The binder covers a mostly helical surface of the antitoxin SocA-like Panacea domain-containing protein from Akkermansia, where aromatic and aliphatic side chains lie among charged ones.

Target sequence: MANHTTTQKLCNWFIQQSTTKGRLLTPVKLNHLVILADWWHLHRNGGFLINERAEAWTSGPVLPSIYHEYKDQPPYSAIEHPSRRQPPLEEETDIIPFLEHIWNVYGKYTAQQLGRINTAPDSPWHQVQGRHGEAEHQQITREHVEAYFQSLTD

Starting minibinder, 65 residues: MESIRELQKKVFLAFLETNGDLDKVISLFLKAGLMTKEQEKEIRKKMKIIKKDYKIIKKILKKLE

A model of the two together, with the target as the first chain:
């Protein structure tokens, strides 16, 4: 059973927000927003929002499907339209208020700022990177994300 | 009069702007006529979980300083 939605449906939702609100959305910013949504969903609801796991890449956590979708796009170029291959997210209406919350908190920040959040020393990405000799493209697991939020609640 | 969902959005954004001071936000909204006393009760219920999240959000956003 899918958790609630797909990486692509979340991407399209965030792209729609950026075009409606006039804020720049690059593939790197999109990657971080979807990751934050997925990790917060785990914390709030006890389960991931999407079936894909972020991986610990050299520069930060990456959802591989987002990387591959946009790898041929020029750097710093905005994503201008949603993918037409996916149905709209409204069929999963229970998560829309949650996603609006994520956008309201994080949508104003740049890709660099969101990257600083997601690569901070206490981040799930850094916990994977802190295991010497094992960091290359490893999945960031439920346990890493749960430990992260537990450390923030103390 | 706006729906409770739209009112909650406005309260949440103001809550972030006031560094998480929900009482201040509600006082301002009541004074400005933007919220009724009946709406206050429901808004406080809806904001309870967001208030818990605010401490975590604040710690996360502090990494940008």
């Amino acid at each position: 059973m899918a958790n609630h939605t797909t990486t692509q449906k979340l991407c399209n939702w965030f792209i729609q927000q950026s075009t409606t609100k006039g804020r720049l959305l690059t593939p790197v910013k999109l990657n971080h927003l979807v990751i934050l949504a997925d990790w917060w969903h785990l914390h709030r609801n006890g389960g991931f929002l999407i079936n894909e796991r972020a991986e610990a890449w050299t520069s930060g956590p990456v959802l591989p499907s987002i990387y591959h979708e946009y790898k041929d796009q020029p750097p710093y170029s905005a994503i201008e339209h949603p993918s037409r291959r996916q149905p709209p997210l409204e069929e999963e209406t229970d998560i829309i208020p949650f996603l609006e919350h994520i956008w309201n908190v994080y949508g104003k920040y740049t890709a660099q700022q969101l990257g600083r959040i997601n690569t901070a020393p206490d981040s799930p990405w850094h916990q994977v990177q802190g295991r010497h000799g094992e960091a290359e493209h490893q999945q960031i697991t439920r346990e890493h994300v749960e430990a992260y939020f537990q450390s923030l609640t103390d | 009069m706006e729906s409770i969902r739209e009112l909650q959005k406005k309260v949440f954004l103001a809550f972030l702007e006031t560094n998480g001071d929900l009482d201040k936000v509600i006082s301002l909204f009541l004074k400005a006529g933007l919220m009724t006393k009946e709406q206050e009760k429901e808004i406080r219920k809806k904001m309870k979980i967001i208030k818990k999240d605010y401490k975590i959000i604040k710690k996360i956003l502090k990494k940008l300083e």

The binder's third helix runs across target Trp40, Ile117 and Leu152, while its first helix meets target Glu100, His101, Asn104 and Val105. All structures and shifts in binding described here come from computation, with no measurement to confirm them. Each step changes the parent sequence, meaning the best binder so far.

## Step 1

Q: What comes of changing isoleucine 50 to histidine and tyrosine 54 to phenylalanine, both in the third helix?

A: The pair is predicted to be neutral, so the parent sequence stays. His50 turns a glancing contact with target Arg44 into a hydrogen bond, without evident benefit. Neither ring at position 54 steadily touches the target.

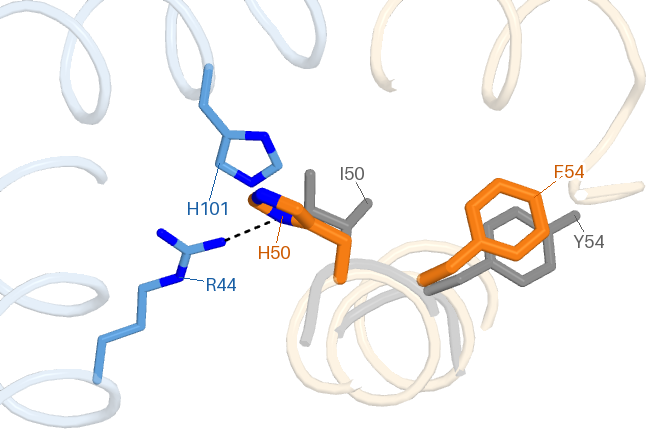
Isoleucine 50 to histidine and tyrosine 54 to phenylalanine, with old side chains gray, new ones orange, and target Arg44 and His101 blue. The close-ups each come from a single predicted structure, whose polar contacts are dashed; the description keeps to bonds found in a majority of the models.

## Step 2

Q: How do arginine 5 to lysine and aspartate 21 to asparagine fare?

A: They are predicted to be tolerated, but are not kept. First-helix position 5 loses its salt bridge to target Glu100, which suggests that bridge is dispensable. Loop position 21 has no lasting target contact either way.

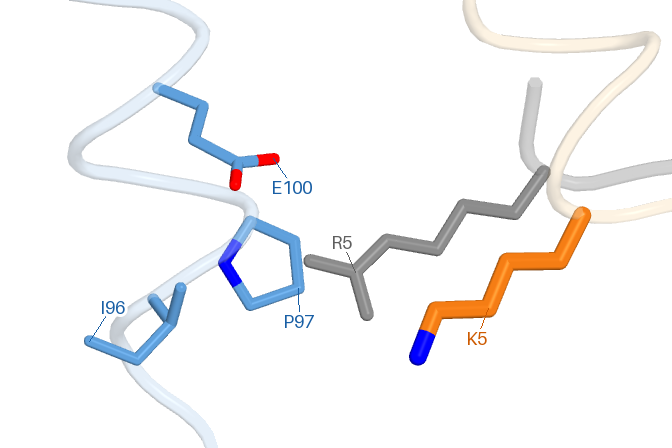
Arginine 5 to lysine, near target Ile96, Pro97 and Glu100.

## Step 3

Q: What about glutamine 8 to glutamate, leucine 13 to isoleucine and leucine 64 to isoleucine?

A: Predicted affinity is higher, and this becomes the parent sequence. In the first helix, Glu8 now grazes target His101 and Ile13 still rests on Asn104. In the third, Ile64 keeps target Tyr109, Gln113 and Ile117, trading packing on Arg116 for a backbone hydrogen bond. Elsewhere, binder Leu16 and Ile50 gain packing on target Val105 and His101, respectively, and binder Asp53 hydrogen bonds to target His43. The binder may sit more snugly, though no single change can take the credit.

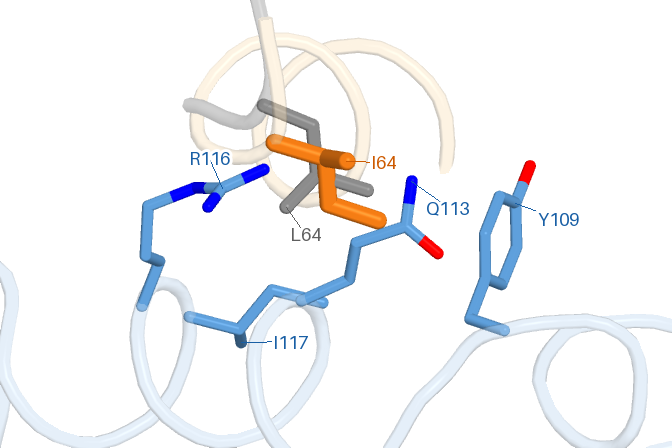
Leucine 64 to isoleucine, among target Tyr109, Gln113, Arg116 and Ile117.

## Step 4

Q: What follows from leucine 16 to serine, isoleucine 50 to glutamine and aspartate 53 to glutamate?

A: Predicted affinity is lower. Ser16 gives up target Asn104 and Val105, and Gln50 only brushes His101 and Arg44. The longer Glu53 keeps the salt bridge to target Arg44 but loses the bond to His43. Lost hydrophobic packing plausibly contributes.

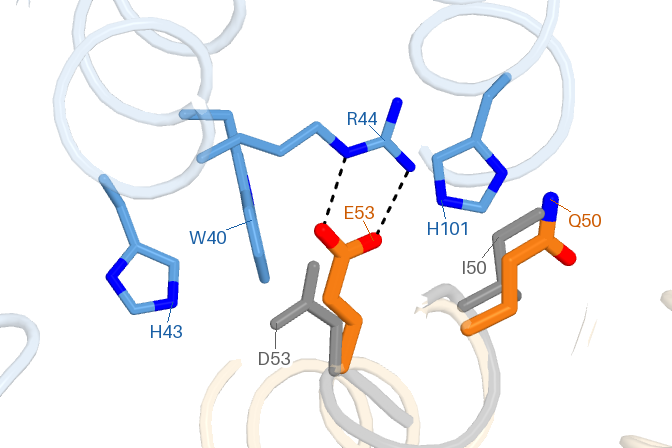
Aspartate 53 to glutamate and isoleucine 50 to glutamine, with target Trp40, His43, Arg44 and His101.

## Step 5

Q: How does the binder take isoleucine 50 to histidine, aspartate 53 to leucine and isoleucine 57 to tyrosine?

A: It is far less likely to bind, by the model, and cannot be placed reliably. Leucine cannot reproduce Asp53's polar bonds to target His43 and Arg44, and tyrosine may crowd Ile57's place against target Trp40 and Val105.

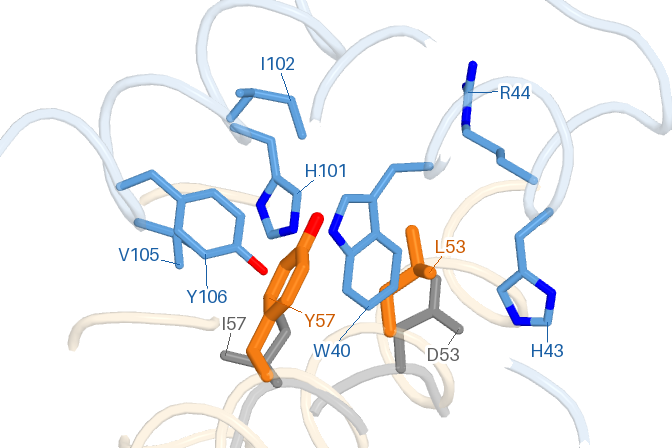
Isoleucine 57 to tyrosine and aspartate 53 to leucine, near target Trp40, His43, Arg44 and Val105.

## Step 6

Q: And glutamate 2 to leucine, isoleucine 50 to valine and isoleucine 57 to tyrosine?

A: The set is predicted to be deleterious. Tyr57 retains target Trp40 and Val105 and adds a hydrogen bond to Arg44, but the shorter Val50 scarcely reaches target His101, and binder Arg5 loses its salt bridge. Position 2 stays off the interface. Keeping Asp53 may explain why this is milder than step 5.

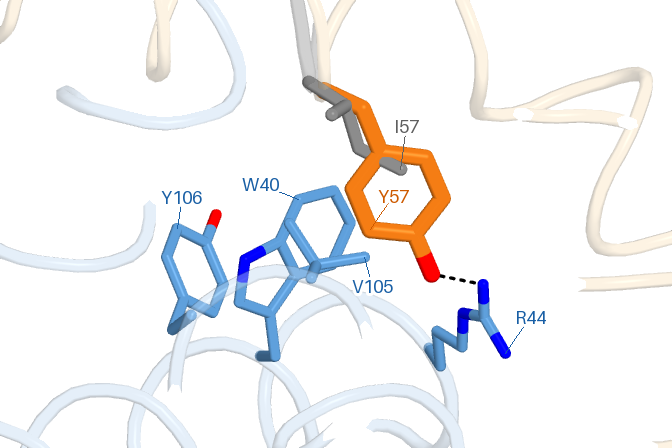
Isoleucine 57 to tyrosine, with target Trp40, Arg44, Val105 and Tyr106.

## Step 7

Q: What do lysine 9 to leucine, leucine 16 to aspartate and isoleucine 49 to valine do?

A: They lower predicted affinity. Leu9 cannot form lysine's salt bridge to target Glu100, Asp16 leaves target Asn104 and Val105, and Val49 falls short of target Arg44. As in step 4, a polar residue at 16 seems a poor substitute for leucine.

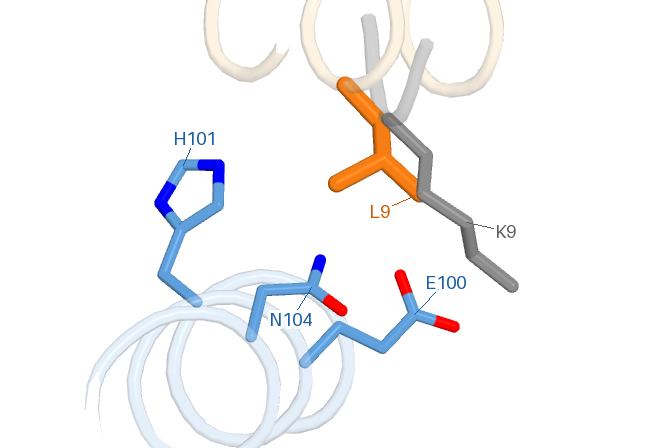
Lysine 9 to leucine, beside target Glu100, His101 and Asn104.

## Step 8

Q: Where do arginine 5 to histidine, phenylalanine 12 to valine and aspartate 53 to serine lead?

A: They are predicted to be severely damaging, and no dependable complex emerges. Likely causes are removing the ring that covers target His101, Asn104 and Val105, and the charge that pairs with target Arg44.

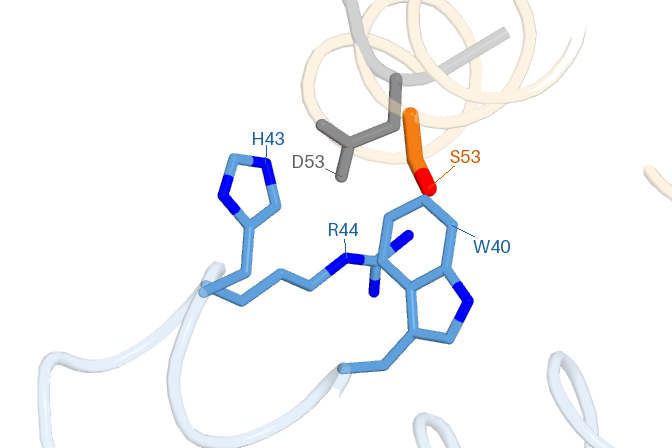
Aspartate 53 to serine, overlaid on the parent's pose by target Trp40, His43 and Arg44.

## Step 9

Q: What happens with aspartate 53 to glutamine and isoleucine 57 to lysine?

A: Predicted affinity is far lower, and the binder's placement is uncertain. Neutral glutamine cannot form a salt bridge with target Arg44, while lysine would probably press a charge against target Trp40 and Val105.

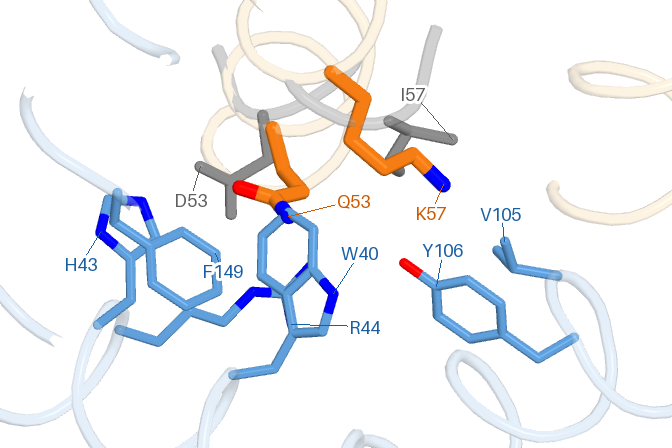
Aspartate 53 to glutamine and isoleucine 57 to lysine, overlaid on the parent's pose near target Trp40, Arg44 and Val105.

## Step 10

Q: How do arginine 5 to glutamate and phenylalanine 12 to tyrosine compare with the parent sequence?

A: The variant is less likely to bind, by the model. Glu5 cannot pair with the likewise negative target Glu100, and Tyr12 keeps target His101 and Asn104 but loses Val105.

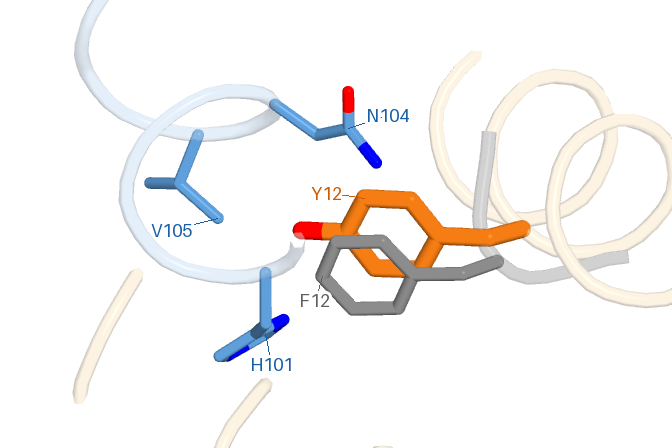
Phenylalanine 12 to tyrosine, against target His101, Asn104 and Val105.

## Step 11

Q: What does phenylalanine 12 to tyrosine do alone?

A: It is predicted to be deleterious. Tyr12 gains a hydrogen bond to target His101, yet both it and Leu16 lose target Val105. Binder Ile13 also parts from target Asn104, and Asp53 loses its bond to target His43. One added hydroxyl apparently unsettles both contacting helices.

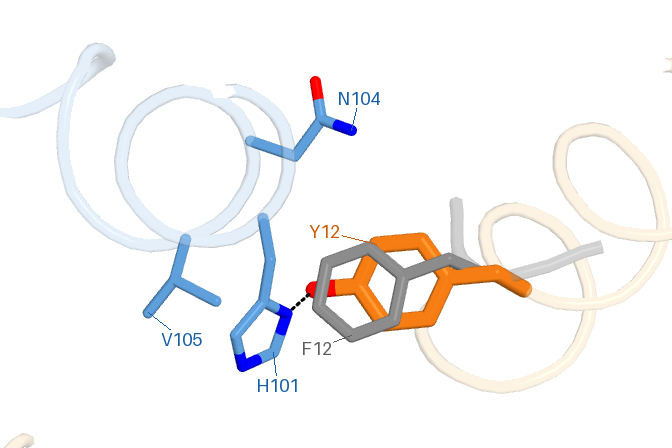
Phenylalanine 12 to tyrosine, with target His101, Asn104 and Val105.

## Step 12

Q: What of phenylalanine 12 to serine, leucine 61 to valine and lysine 63 to arginine?

A: Together they are predicted to be damaging. Ser12 holds none of the ring's contacts, and Val61 keeps target Tyr109 but loses Val105 and Tyr106. Arg63 preserves the polar links to target Asp122 and Tyr148, so the shrunken side chains are the likelier cause.

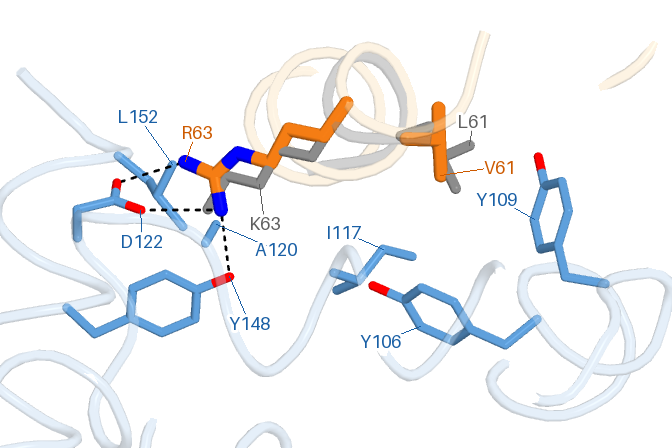
Lysine 63 to arginine and leucine 61 to valine, near target Tyr106, Tyr109, Asp122 and Tyr148.

## Step 13

Q: How do lysine 9 to arginine, lysine 59 to glutamate and isoleucine 64 to threonine turn out?

A: Predicted affinity is much lower, with no trustworthy bound arrangement. Lys59 hydrogen bonds to the backbone of target Leu152 and Asp154, where glutamate may be repelled. Threonine may pack poorly on target Tyr109 and Ile117. Arg9 at least keeps its charge.

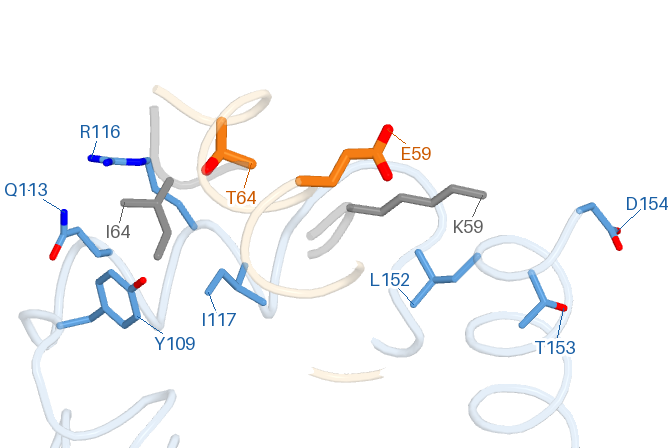
Isoleucine 64 to threonine and lysine 59 to glutamate, with target Tyr109, Ile117, Leu152 and Asp154.

## Step 14

Q: What results from glutamate 2 to leucine with isoleucine 50 to histidine?

A: The pair is predicted to be beneficial and joins the parent sequence. His50 keeps isoleucine's packing on target His101 and hydrogen bonds to both His101 and Arg44, whereas in step 1 it bonds only to Arg44. This bridging is the probable gain, since Leu2 makes no steady contact, but neither change is tested alone.

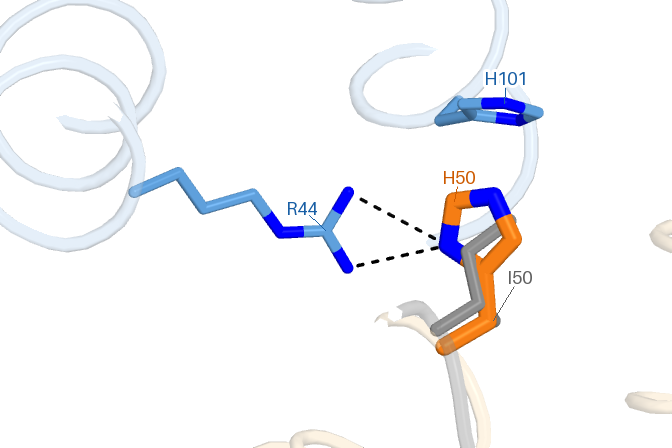
Isoleucine 50 to histidine, with target Arg44 and His101.

## Step 15

Q: What is the effect of isoleucine 56 to valine and isoleucine 64 to valine?

A: Predicted affinity is about the same, and the parent sequence stands. Val56 still meets target Trp40, Phe149 and Leu152, and Val64 keeps isoleucine's partners, so the extra methyl groups appear unnecessary.

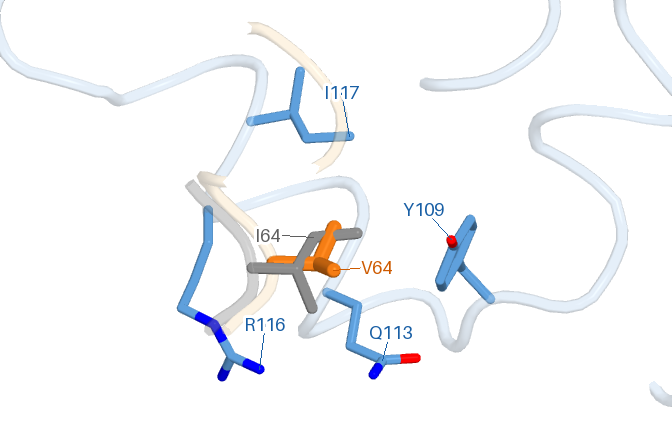
Isoleucine 64 to valine, among target Tyr109, Gln113, Arg116 and Ile117.

## Step 16

Q: And isoleucine 57 to valine?

A: This change is predicted to be advantageous and is carried forward. Val57 stays on target Trp40 but lets go of Val105, so the contacts alone do not explain the gain. A smaller residue may let the helix settle, which would fit the poorer variants carrying tyrosine or lysine here.

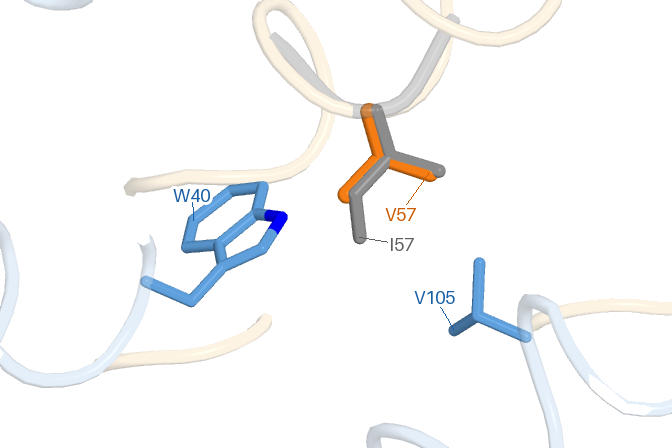
Isoleucine 57 to valine, beside target Trp40 and Val105.

## Step 17

Q: How do threonine 18 to serine, lysine 51 to glutamate and lysine 55 to proline fare?

A: The variant is more likely to bind, by the model, and becomes the parent sequence. None of these helical positions steadily touches the target before or after. Contacts offer no explanation, and proline ordinarily disrupts helices.

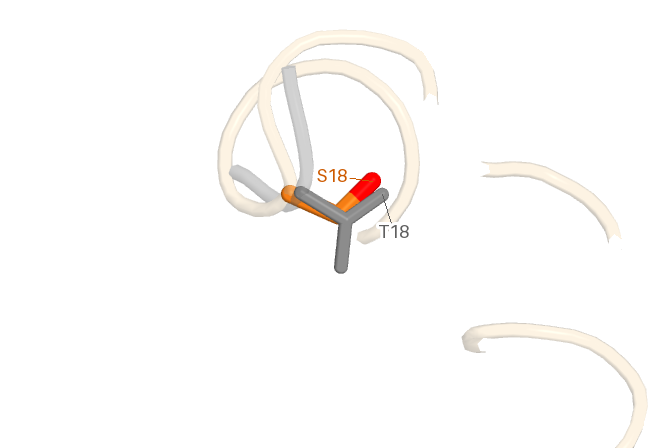
Threonine 18 to serine, with no target residue near enough to show.

## Step 18

Q: What comes of lysine 9 to histidine, aspartate 53 to arginine and isoleucine 56 to glutamine?

A: They are predicted to be strongly deleterious, leaving no convincing docked structure. Arg53 would presumably repel target Arg44, Gln56 would bring a polar group to target Trp40, Phe149 and Leu152, and His9 would likely forfeit the bridge to target Glu100.

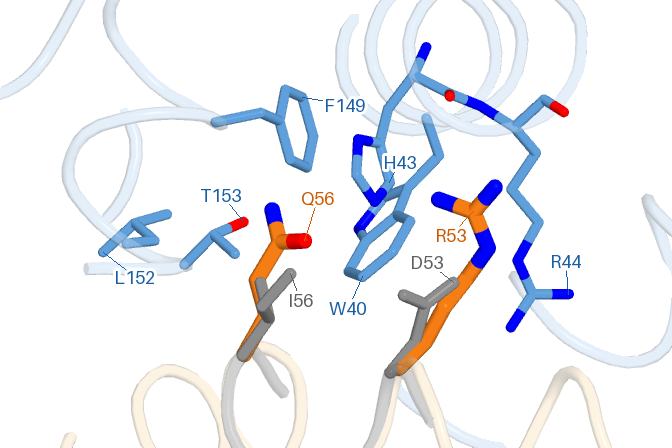
Aspartate 53 to arginine and isoleucine 56 to glutamine, overlaid on the parent's pose near target Trp40, Arg44, Phe149 and Leu152.

## What the predictions favor

The best design comes from step 17 and also carries the changes of steps 3, 14 and 16. Its predicted affinity is far higher than the starting binder's, and its interface is modelled with confidence.

Final sequence: MLSIRELEKKVFIAFLESNGDLDKVISLFLKAGLMTKEQEKEIRKKMKIHEKDYPIVKKILKKIE

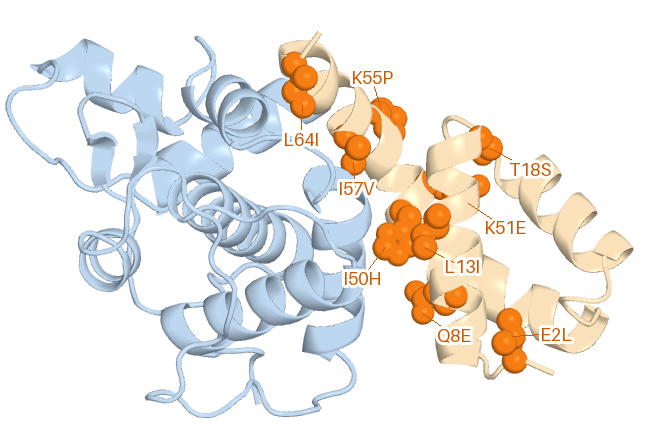
The final complex, with the target pale blue, the binder pale orange and side chains that differ from the start as orange spheres.

On the binder's third helix, the predictions favor aliphatic residues at 56, 57 and 60 around target Trp40, with valine preferred at 57. Beside them, Asp53 bonds to target His43 and Arg44, and His50 links target Arg44 and His101. Farther along, Leu61 and isoleucine or valine at 64 cover target Tyr109, Lys59 reaches the backbone of target Leu152, and a positive charge at 63 meets target Asp122. On the first helix, they favor Phe12 and Leu16 over target Asn104 and Val105, with Lys9 facing target Glu100.

Tyrosine at binder position 12 is disfavored on its own. The other warnings come from combined changes: the predictions argue against replacing Asp53, shrinking Phe12, placing large residues at 57, reversing the charge at 59, or making 16, 56 or 64 polar.